The starting design is a 121-residue nanobody that sits with its CDR2 and CDR3 loops against a rhodanese-related sulfurtransferase from Actinomycetes. All structures and binding effects described here are predicted by a model, and none is an experimental result.

Target sequence: MTARIGRDELKAAIDAGTVTVVDALGGEYYAKQHLPGAVPLVAADVDAQAPALLPDRGAAIVTYCSNPACPNSGQVADRLTALGYTHVRKYREGIEDWVSAGLPTESA

Starting nanobody: QVQLQESGGGLVQPGGSLRLSCAASGFTVRDYLMSWVRQAPGEGREWVSVIRPRGGRTYYVDSVKGRFTIARDNVKNTLYLLMDSLKSDDTAVYYCAKYGLDSSYKAQFYWGQGTQVTVSS

Predicted structure:
């Protein structure tokens, strides 16, 4: 259901500042390594935190987690869509793909 | 010890301008999502503006678009809200907020103590 975005398109969007990137792992995983500029938001916190964190329902949003087997990014995307966010996409390959391509990450 | 100290509020006439400041300590403003939130007397809190980490995008609630500008100064580690064309409906306590992980790795907002903005004739 949720539209997907590939690594190279996501990198271009991050570099251009045209997307909000949501790390669906959060916690210690986010603290140790996340995509540049990503904000942590786990599925359990979406309903409470998203209105304040993502006030523009029309903003371009990308969710990601570890890899294609990880359900977290889809869960966050689904909850955002139910709240009325209209431009949510999933980076399905996740941070493992990003790191395997040698792209930079940040830590908290 | 995250600390946020707002200043720059005051009494201003309709159509006037103010610049709010939020001096931050215990973290680097550039690295976090930062926000301005306001609360009018007897009302709930209303999200006003958000700025994404680093050179990130800014967002505004519709009622302030074109009038307010969120910005940060990474050298002074300070967040700003530039308010122009102020209206009586902008009267509120304005809070600076930071979003990030606490020591237990839970993501949440940290709030300052607020600064009062009063717009009246």
């Amino acid at each position: 259901m949720t539209a997907r975005i590939g690594r190279d398109e996501l990198k271009a969007a991050i570099d251009a500042g045209t997307v909000t990137v949501v790390d669906a792992l959060g916690g210690e995983y986010y603290a140790k390594q996340h995509l540049p500029g990503a904000v942590p938001l786990v599925a359990a916190d979406v309903d409470a935190q998203a209105p304040a964190l993502l006030p523009d329902r029309g903003a371009a949003i990308v969710t990601y987690c570890s890899n294609p087997a990880c359900p977290n990014s889809g869960q966050v995307a689904d909850r955002l869509t139910a709240l009325g966010y209209t431009h949510v996409r999933k980076y399905r390959e996740g941070i493992e793909d990003w790191v395997s391509a040698g792209l930079p990450t940040e830590s908290a | 010890q995250v600390q946020l100290q707002e200043s720059g509020g005051g009494l201003v006439q309709p159509g006037g301008s103010l610049r709010l400041s939020c001096a931050a300590s215990g973290f680097t403003v550039r690295d976090y999502l930062m926000s301005w939130v306001r609360q009018a007397p007897g009302e709930g809190r209303e999200w006003v503006s958000v700025i994404r980490p680093r050179g990130g995008r800014t967002y505004y609630v519709d009622s302030v678009k074109g009038r307010f500008t969120i910005a940060r100064d990474n050298v002074k580690n300070t967040l700003y809200l530039l308010m122009d064309s102020l209206k009586s409906d902008d009267t509120a306590v304005y809070y600076c907020a930071k979003y990030g992980l606490d020591s237990s790795y839970k993501a949440q907002f940290y709030w300052g103590q607020g600064t009062q903005v009063t717009v009246s004739s």

Numbering is sequential along each chain, with no antibody scheme. In CDR3, binder Tyr99 hydrogen-bonds to the backbone of target Pro40 and rests against target Pro40 and Leu53. Binder Leu33 and Phe109 also meet that leucine, while CDR2 covers target Thr20, Val39 and Pro55. Salt bridges join binder Arg54 to target Glu106 and binder Lys106 to target Asp45. Each trial makes substitutions in the best binder so far, the parent, and is judged against it.

What happens when p.Tyr99Asp and p.Tyr105Arg exchange two CDR3 rings for charges? The predicted effect is strongly negative. In the parent, Tyr99 lies on target Pro40 and Leu53, and Tyr105 on target Gly27, Glu28 and Ala31. The variant cannot be placed reliably on the target. A carboxylate probably suits the nonpolar patch poorly, but either substitution could be responsible.

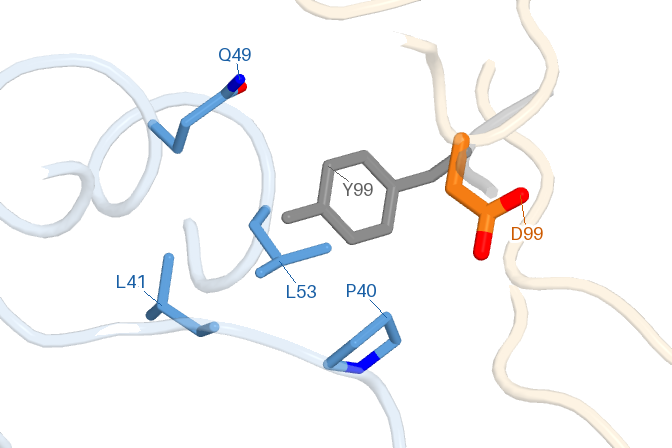
Close-up of p.Tyr99Asp laid onto the parent's pose, with the old side chain gray, the new one orange, and target Pro40, Leu41, Gln49 and Leu53 blue. In every panel, a dashed line is a polar contact in that particular model; the text goes by what most predictions agree on, which may be fewer bonds.

How does p.Tyr99Gly fare by itself? It brings a large predicted loss, again with no dependable binding pose. Glycine adds no charge and removes both the ring and the hydroxyl. The tyrosine's packing and hydrogen bond therefore seem important, although glycine may also loosen the loop.

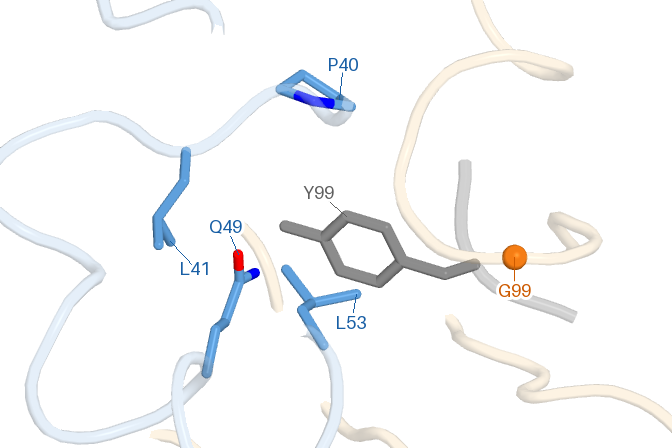
The site of p.Tyr99Gly, beside target Pro40, Leu41, Gln49 and Leu53.

What does a long, charged side chain do in CDR2, as in p.Pro53Arg? The predicted effect is neutral, and the parent stays. Proline touches target Val39, whereas arginine touches target Gly37, hydrogen-bonds to Tyr30, His34 and the Ala38 backbone, and pairs with Glu106. Meanwhile, binder Leu33 and Arg54 lose their packing on target Val39 and Glu106, respectively. Those losses, and the cost of stripping water from polar groups, may cancel the new bonds.

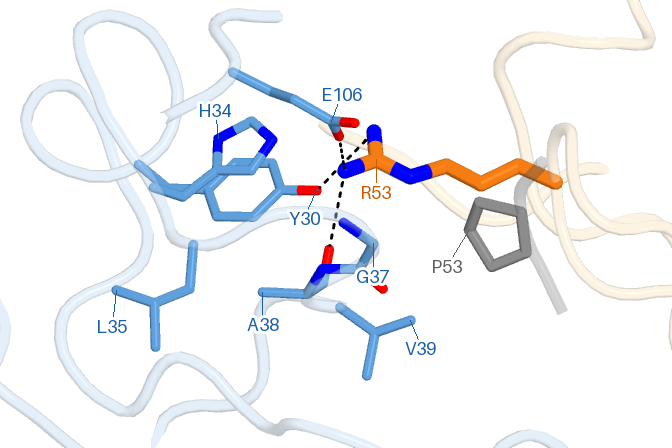
Target Tyr30, His34, Ala38, Val39 and Glu106 around p.Pro53Arg.

Does the positive charge of p.Thr58Lys make a difference? Predicted binding is essentially unchanged, and the substitution is set aside. Neither threonine nor lysine keeps contact with the target, so the charge apparently finds no partner.

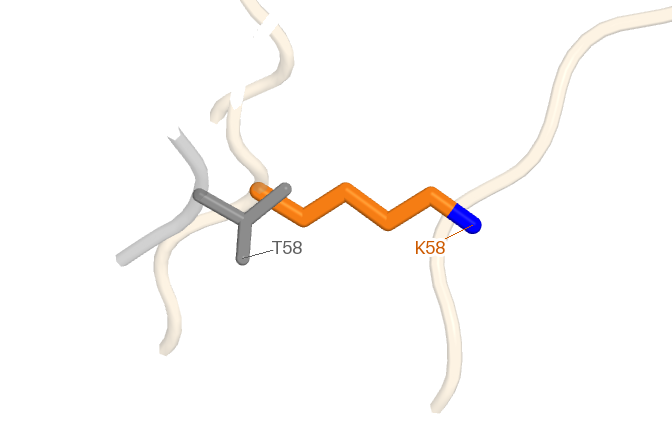
Close-up of p.Thr58Lys, with no target residue near enough to draw.

What comes of trading an arginine for a compact ring with p.Arg52His? There is a predicted gain, and this variant becomes the parent. Histidine keeps arginine's contact with target Thr20 and adds a hydrogen bond to the backbone of target Leu53. That bond plausibly outweighs two losses elsewhere: the packing of binder Arg54 on target Glu106, and the backbone hydrogen bond from binder Ala107 to target Gln49.

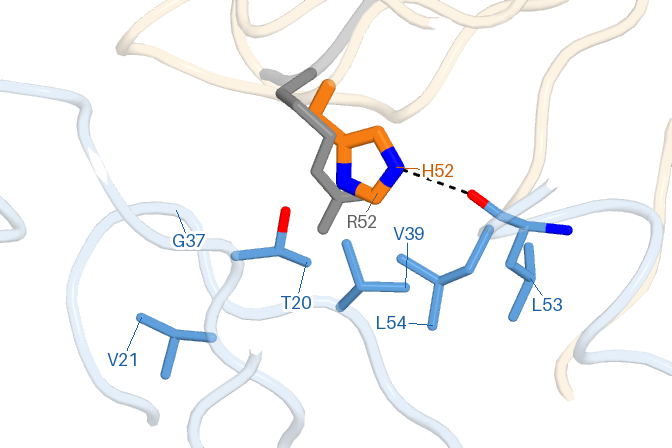
The site of p.Arg52His, near target Thr20, Val39, Leu53 and Leu54.

How does the interface take a branched hydrocarbon, with p.Arg57Ile? Predicted stability hardly moves, so the parent keeps Arg57. By now that arginine lies against target Gly17 and Val19, and isoleucine does the same, suggesting that charge contributes little here.

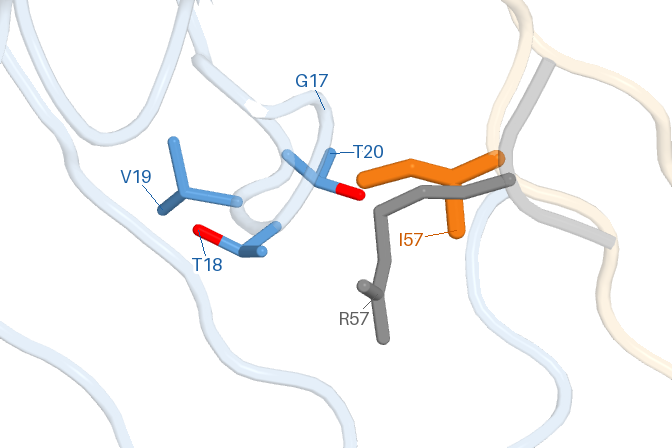
Target Gly17, Thr18, Val19 and Thr20 alongside p.Arg57Ile.

What about introducing two tyrosines, through p.Leu33Tyr and p.Phe109Tyr? The pair is predicted to destabilize the complex greatly. Binder residues 33 and 109 keep their respective contacts with target Val39 and Ala52, but both stop packing against target Leu53. Binder Tyr109 hydrogen-bonds to that leucine's backbone instead, and binder Tyr99 gains contact with target Gln49. Uncovering the leucine's side chain is the likely cost, though each substitution's share is unknown.

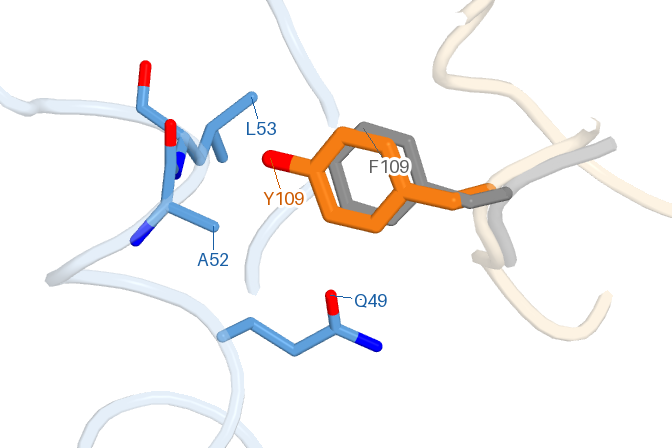
Close-up of p.Phe109Tyr with target Gln49, Ala52 and Leu53.

Where do p.Tyr32His, p.Thr58Lys, p.Leu101Ile and p.Ala107Pro lead together? They lead to a predicted loss. Binder positions 32 and 58 have no lasting contact before or after. Isoleucine at 101 keeps target Tyr30 and Pro40 but gives up Ala31, and proline at 107 only grazes target Pro40, where alanine sits snugly. A looser CDR3 fit is a reasonable explanation.

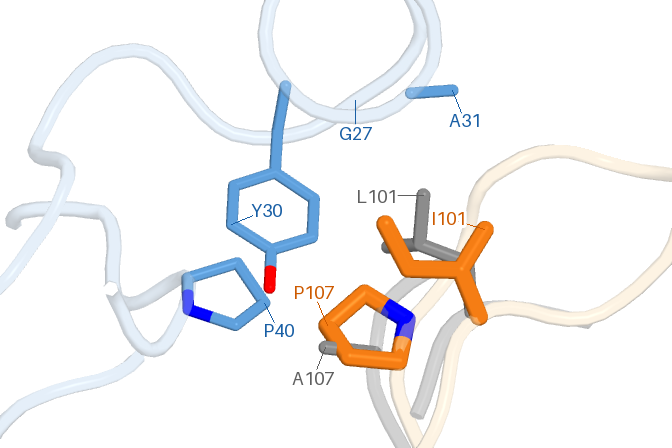
The sites of p.Leu101Ile and p.Ala107Pro, with target Gly27, Tyr30, Ala31 and Pro40.

What follows from p.Pro53Leu, p.Leu101Thr, p.Tyr105Phe and p.Phe109Ser? The predicted effect is sharply negative, and no trustworthy pose emerges. All four parent residues touch the target, including Leu101 on target Tyr30, Ala31 and Pro40, and Phe109 on target Ala52 and Leu53. Small polar side chains probably cannot cover those surfaces, but there are no new contacts to confirm this.

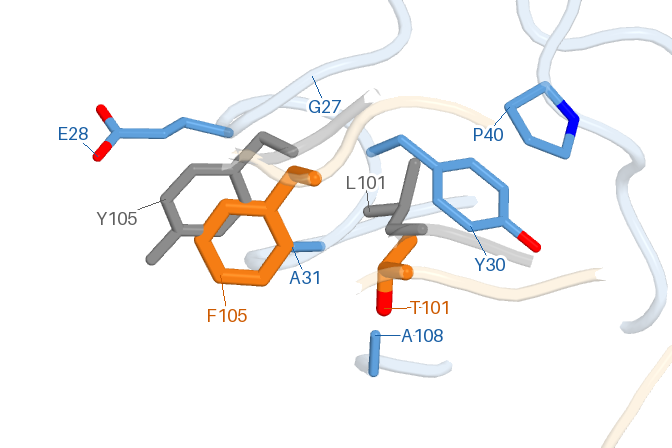
Target Gly27, Glu28, Tyr30, Ala31 and Pro40 around p.Leu101Thr and p.Tyr105Phe.

How do p.His52Lys, p.Arg57Gln, p.Tyr99Val and p.Phe109Trp combine? The result is a large predicted loss, with the binder's placement uncertain. The set replaces both binder His52 and Tyr99, which bond to the target backbone at Leu53 and Pro40. Losing the tyrosine may be enough, given the earlier glycine result, but this trial does not isolate it.

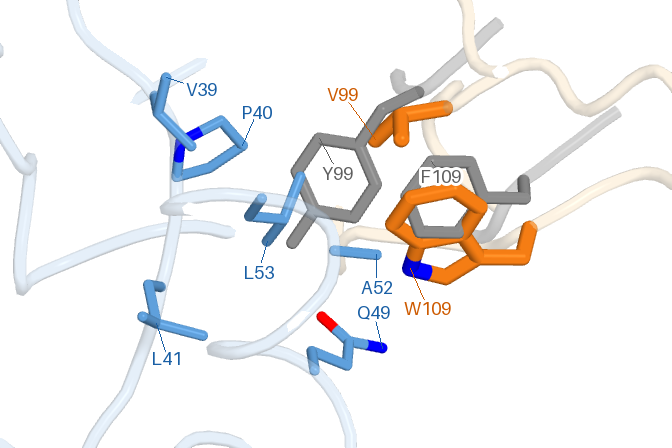
Close-up of p.Tyr99Val and p.Phe109Trp with target Pro40, Gln49, Ala52 and Leu53.

What if p.Arg57Ile returns alongside p.Leu33Pro? The pair is predicted to stabilize the complex greatly, and both pass into the new parent. Proline touches target Val39 and Leu53 as leucine does, while isoleucine only brushes target Gly17 through Thr20, less closely than arginine. Binder His52 shifts its packing from target Thr20 to Leu53, and binder Arg54 gains contact with target Ile14 and a salt bridge to Asp15. Since p.Arg57Ile alone is neutral, proline or the pairing seems responsible, perhaps by stiffening CDR1 and resettling its neighbours.

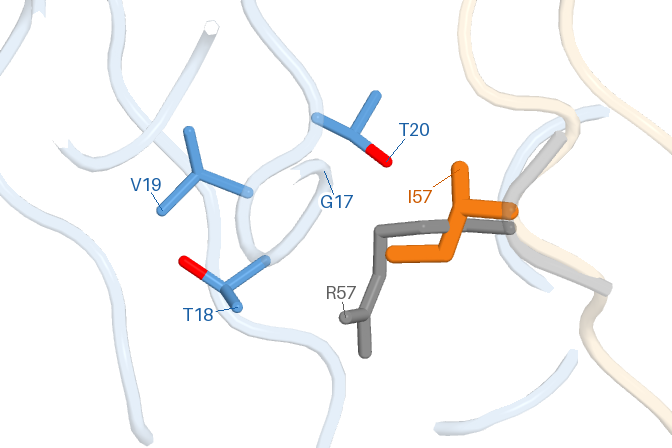
The site of p.Arg57Ile, beside target Gly17, Thr18, Val19 and Thr20.

How do two aliphatic substitutions, p.Pro33Val and p.Tyr105Leu, compare with this parent? Their predicted effect is strongly negative. Valine retains proline's contacts, while leucine keeps target Gly27 and Glu28 but misses Ala31, which the tyrosine reaches. Binder Trp47, His52 and Arg54 also lose packing on target Pro51, Leu53 and Ile14, respectively, hinting that the whole binder sits differently.

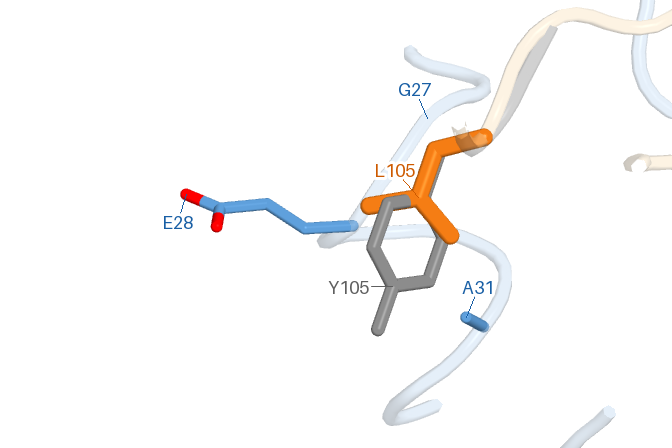
Target Gly27, Glu28 and Ala31 next to p.Tyr105Leu.

And if p.Pro33Val comes with p.Tyr32His, p.His52Gln and p.Thr58Arg? This set is predicted to destabilize the complex. Binder positions 32 and 58 still make no steady contact, and valine still meets target Val39 and Leu53. Glutamine preserves the bond to the target Leu53 backbone but moves its packing to Thr20, and binder Arg54 leaves target Ile14 and Asp15. Valine is common to this trial and the previous one, which suggests, without proving, that proline's shape matters.

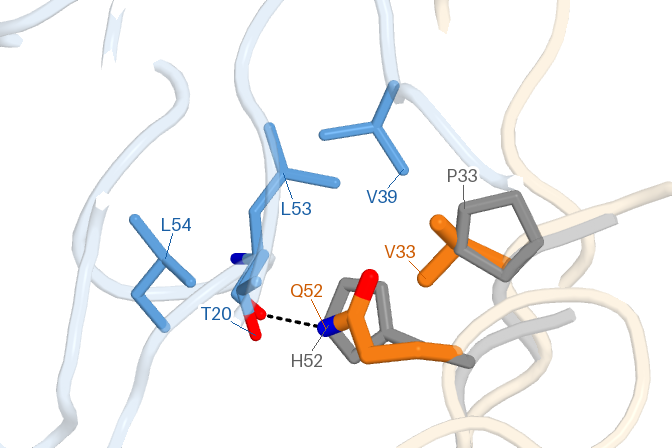
Close-up of p.His52Gln and p.Pro33Val with target Thr20, Val39, Leu53 and Leu54.

What do p.Asp31Asn, p.His52Gln, p.Arg54Gly and p.Ser103Ala add up to? There is no appreciable predicted change, and the parent stands. Binder positions 31 and 103 hold no contact either way, and glutamine again bonds to the target Leu53 backbone. Glycine gives up arginine's packing on target Ile14, Pro36 and Gly37 and its salt bridges to Asp15 and Glu106. Those may be worth little, or may be offset as binder Pro53 and Ile57 settle onto target Val39 and Thr18.

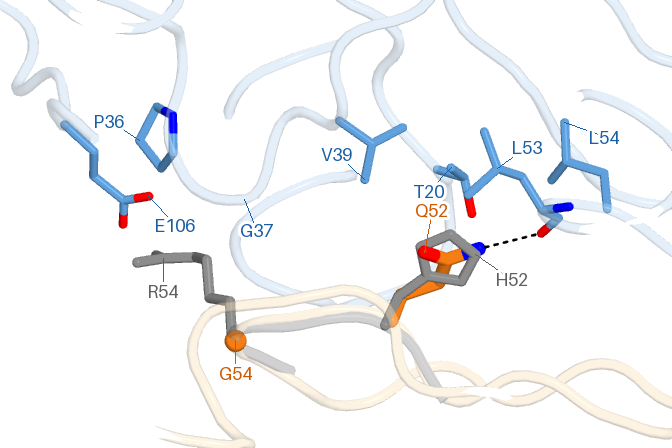
The sites of p.His52Gln and p.Arg54Gly, with target Thr20, Pro36, Gly37, Leu53 and Glu106.

What happens when p.Val50Phe adds one ring and p.Tyr59Ser removes another? A large predicted loss follows. Phenylalanine keeps valine's contact with target Pro55 and also reaches target Leu53, but binder Pro33 and His52 lose their hold on that leucine, hydrogen bond included. Serine merely skims target Pro55 and Asp56, where tyrosine packs broadly and bonds to Thr20. Crowding at one position and a gap at the other could both contribute.

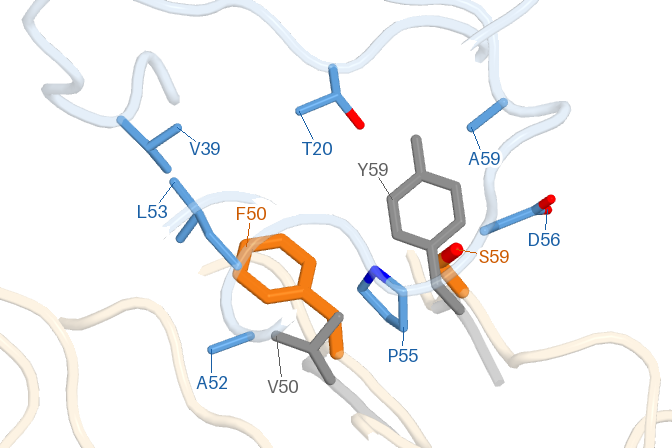
Target Thr20, Leu53, Pro55, Asp56 and Ala59 around p.Tyr59Ser and p.Val50Phe.

How does the complex respond to the added bulk of p.His52Tyr, p.Gly55Ala, p.Thr58Lys and p.Gln108Arg? The predicted effect is positive, and all four enter the parent. Tyrosine keeps histidine's bond to the target Leu53 backbone, while its packing moves from that residue to Thr20 and Leu54. Alanine adds faint contact with target Ile14 and Gly17, lysine makes no lasting contact, and arginine only grazes target Gln49, as glutamine does. Binder Pro53 gains target Val39 and binder Ile57 gains target Gly17 and Val19, though binder Arg54 leaves target Ile14 and Asp15. Closer CDR2 packing may explain the gain, but no single substitution can claim it.

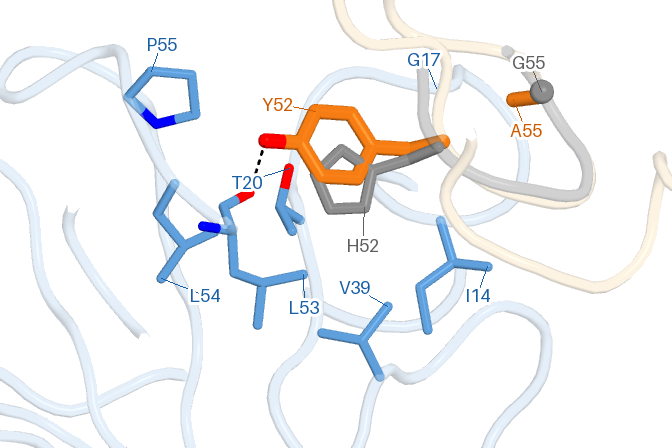
Close-up of p.His52Tyr and p.Gly55Ala with target Ile14, Gly17, Thr20, Leu53 and Leu54.

What is the effect of p.Tyr32His, p.Tyr52Leu, p.Arg54Gly and p.Ser104Asp? Together they give a predicted loss. Leucine still touches target Thr20, but loses Leu54 and has no polar group for the Leu53 backbone. Glycine drops target Pro36 and Glu106, histidine loses a faint touch on target Ala108, and position 104 stays unengaged. Binder Tyr59 recovers contacts, including its bond to target Thr20. As p.Arg54Gly appears earlier in a neutral set, position 52 is the likelier cause.

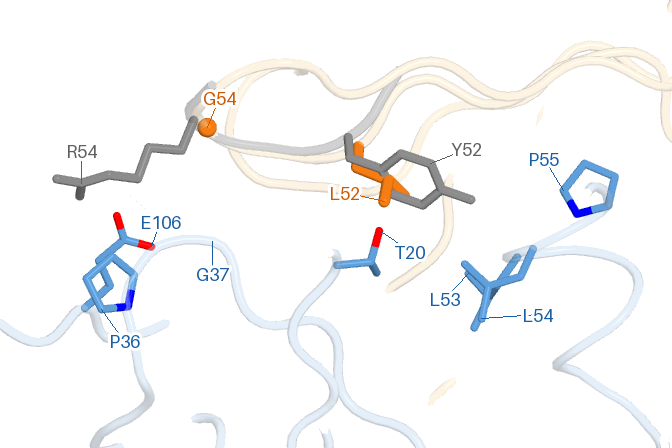
The sites of p.Tyr52Leu and p.Arg54Gly, near target Thr20, Pro36, Leu53, Leu54 and Glu106.

How do p.Pro53His, p.Ala55Leu, p.Ile57Asn and p.Tyr99Phe fare? They are predicted to destabilize the complex severely. Histidine trades packing on target Val39 for a bond to the Ala38 backbone, asparagine trades some packing for backbone bonds to target Gly17 and Val19, and leucine remains as peripheral as alanine. Phenylalanine still covers target Pro40 and Leu53, but lacks the hydroxyl that bonds to the Pro40 backbone. That missing bond may matter, as may the packing that binder Pro33, Tyr52 and Tyr59 lose on target Val39, Leu54 and Pro55.

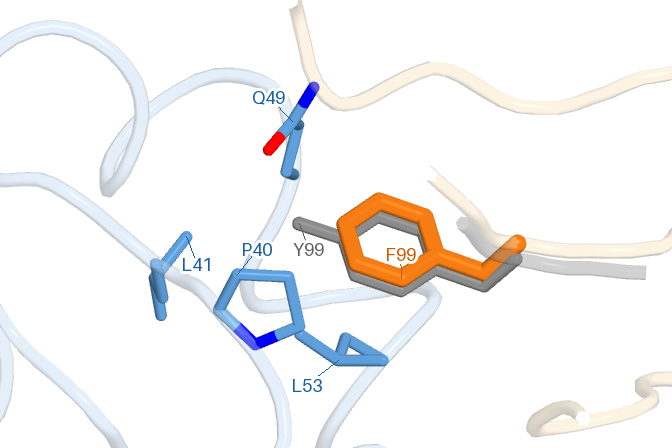
Target Pro40, Leu41, Gln49 and Leu53 around p.Tyr99Phe.

The best design is therefore the parent carrying p.Leu33Pro, p.Arg52Tyr, p.Gly55Ala, p.Arg57Ile, p.Thr58Lys and p.Gln108Arg relative to the start. It shows a large predicted gain over the starting nanobody, and its interface is modelled with confidence.

Final sequence: QVQLQESGGGLVQPGGSLRLSCAASGFTVRDYPMSWVRQAPGEGREWVSVIYPRAGIKYYVDSVKGRFTIARDNVKNTLYLLMDSLKSDDTAVYYCAKYGLDSSYKARFYWGQGTQVTVSS

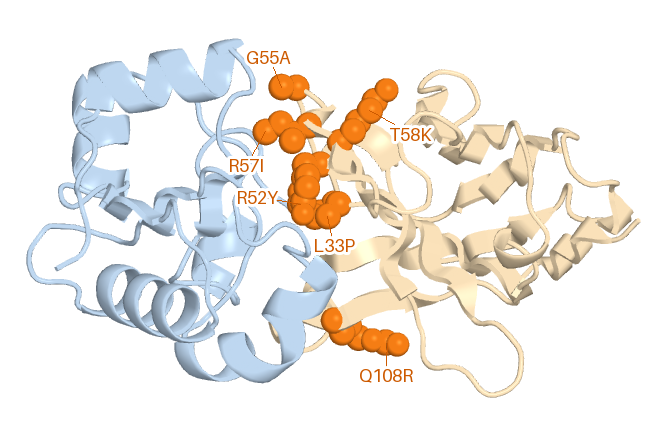
The whole final complex, with the target pale blue, the binder pale orange, and side chains that differ from the start as orange spheres.

So what does this target want from a binder? The predictions favor nonpolar cover over target Val39, Pro40 and Leu53, secured by hydrogen bonds to the target backbone. On the binder, that means tyrosine at 99, offering both ring and hydroxyl, and a side chain at 52 that can bond to the target Leu53 backbone, as histidine, glutamine and tyrosine do. They also favor proline at binder position 33 and keeping Val50, Tyr59, Leu101, Tyr105 and Phe109 for packing, although that evidence comes from combined substitutions.

Charge at binder positions 54, 57 and 58 appears to matter little, and extra polar bonds from position 53 bring no predicted gain. The predictions argue against removing Tyr99, shrinking the large packing residues to small polar ones, or adding bulk that displaces the contacts around target Leu53.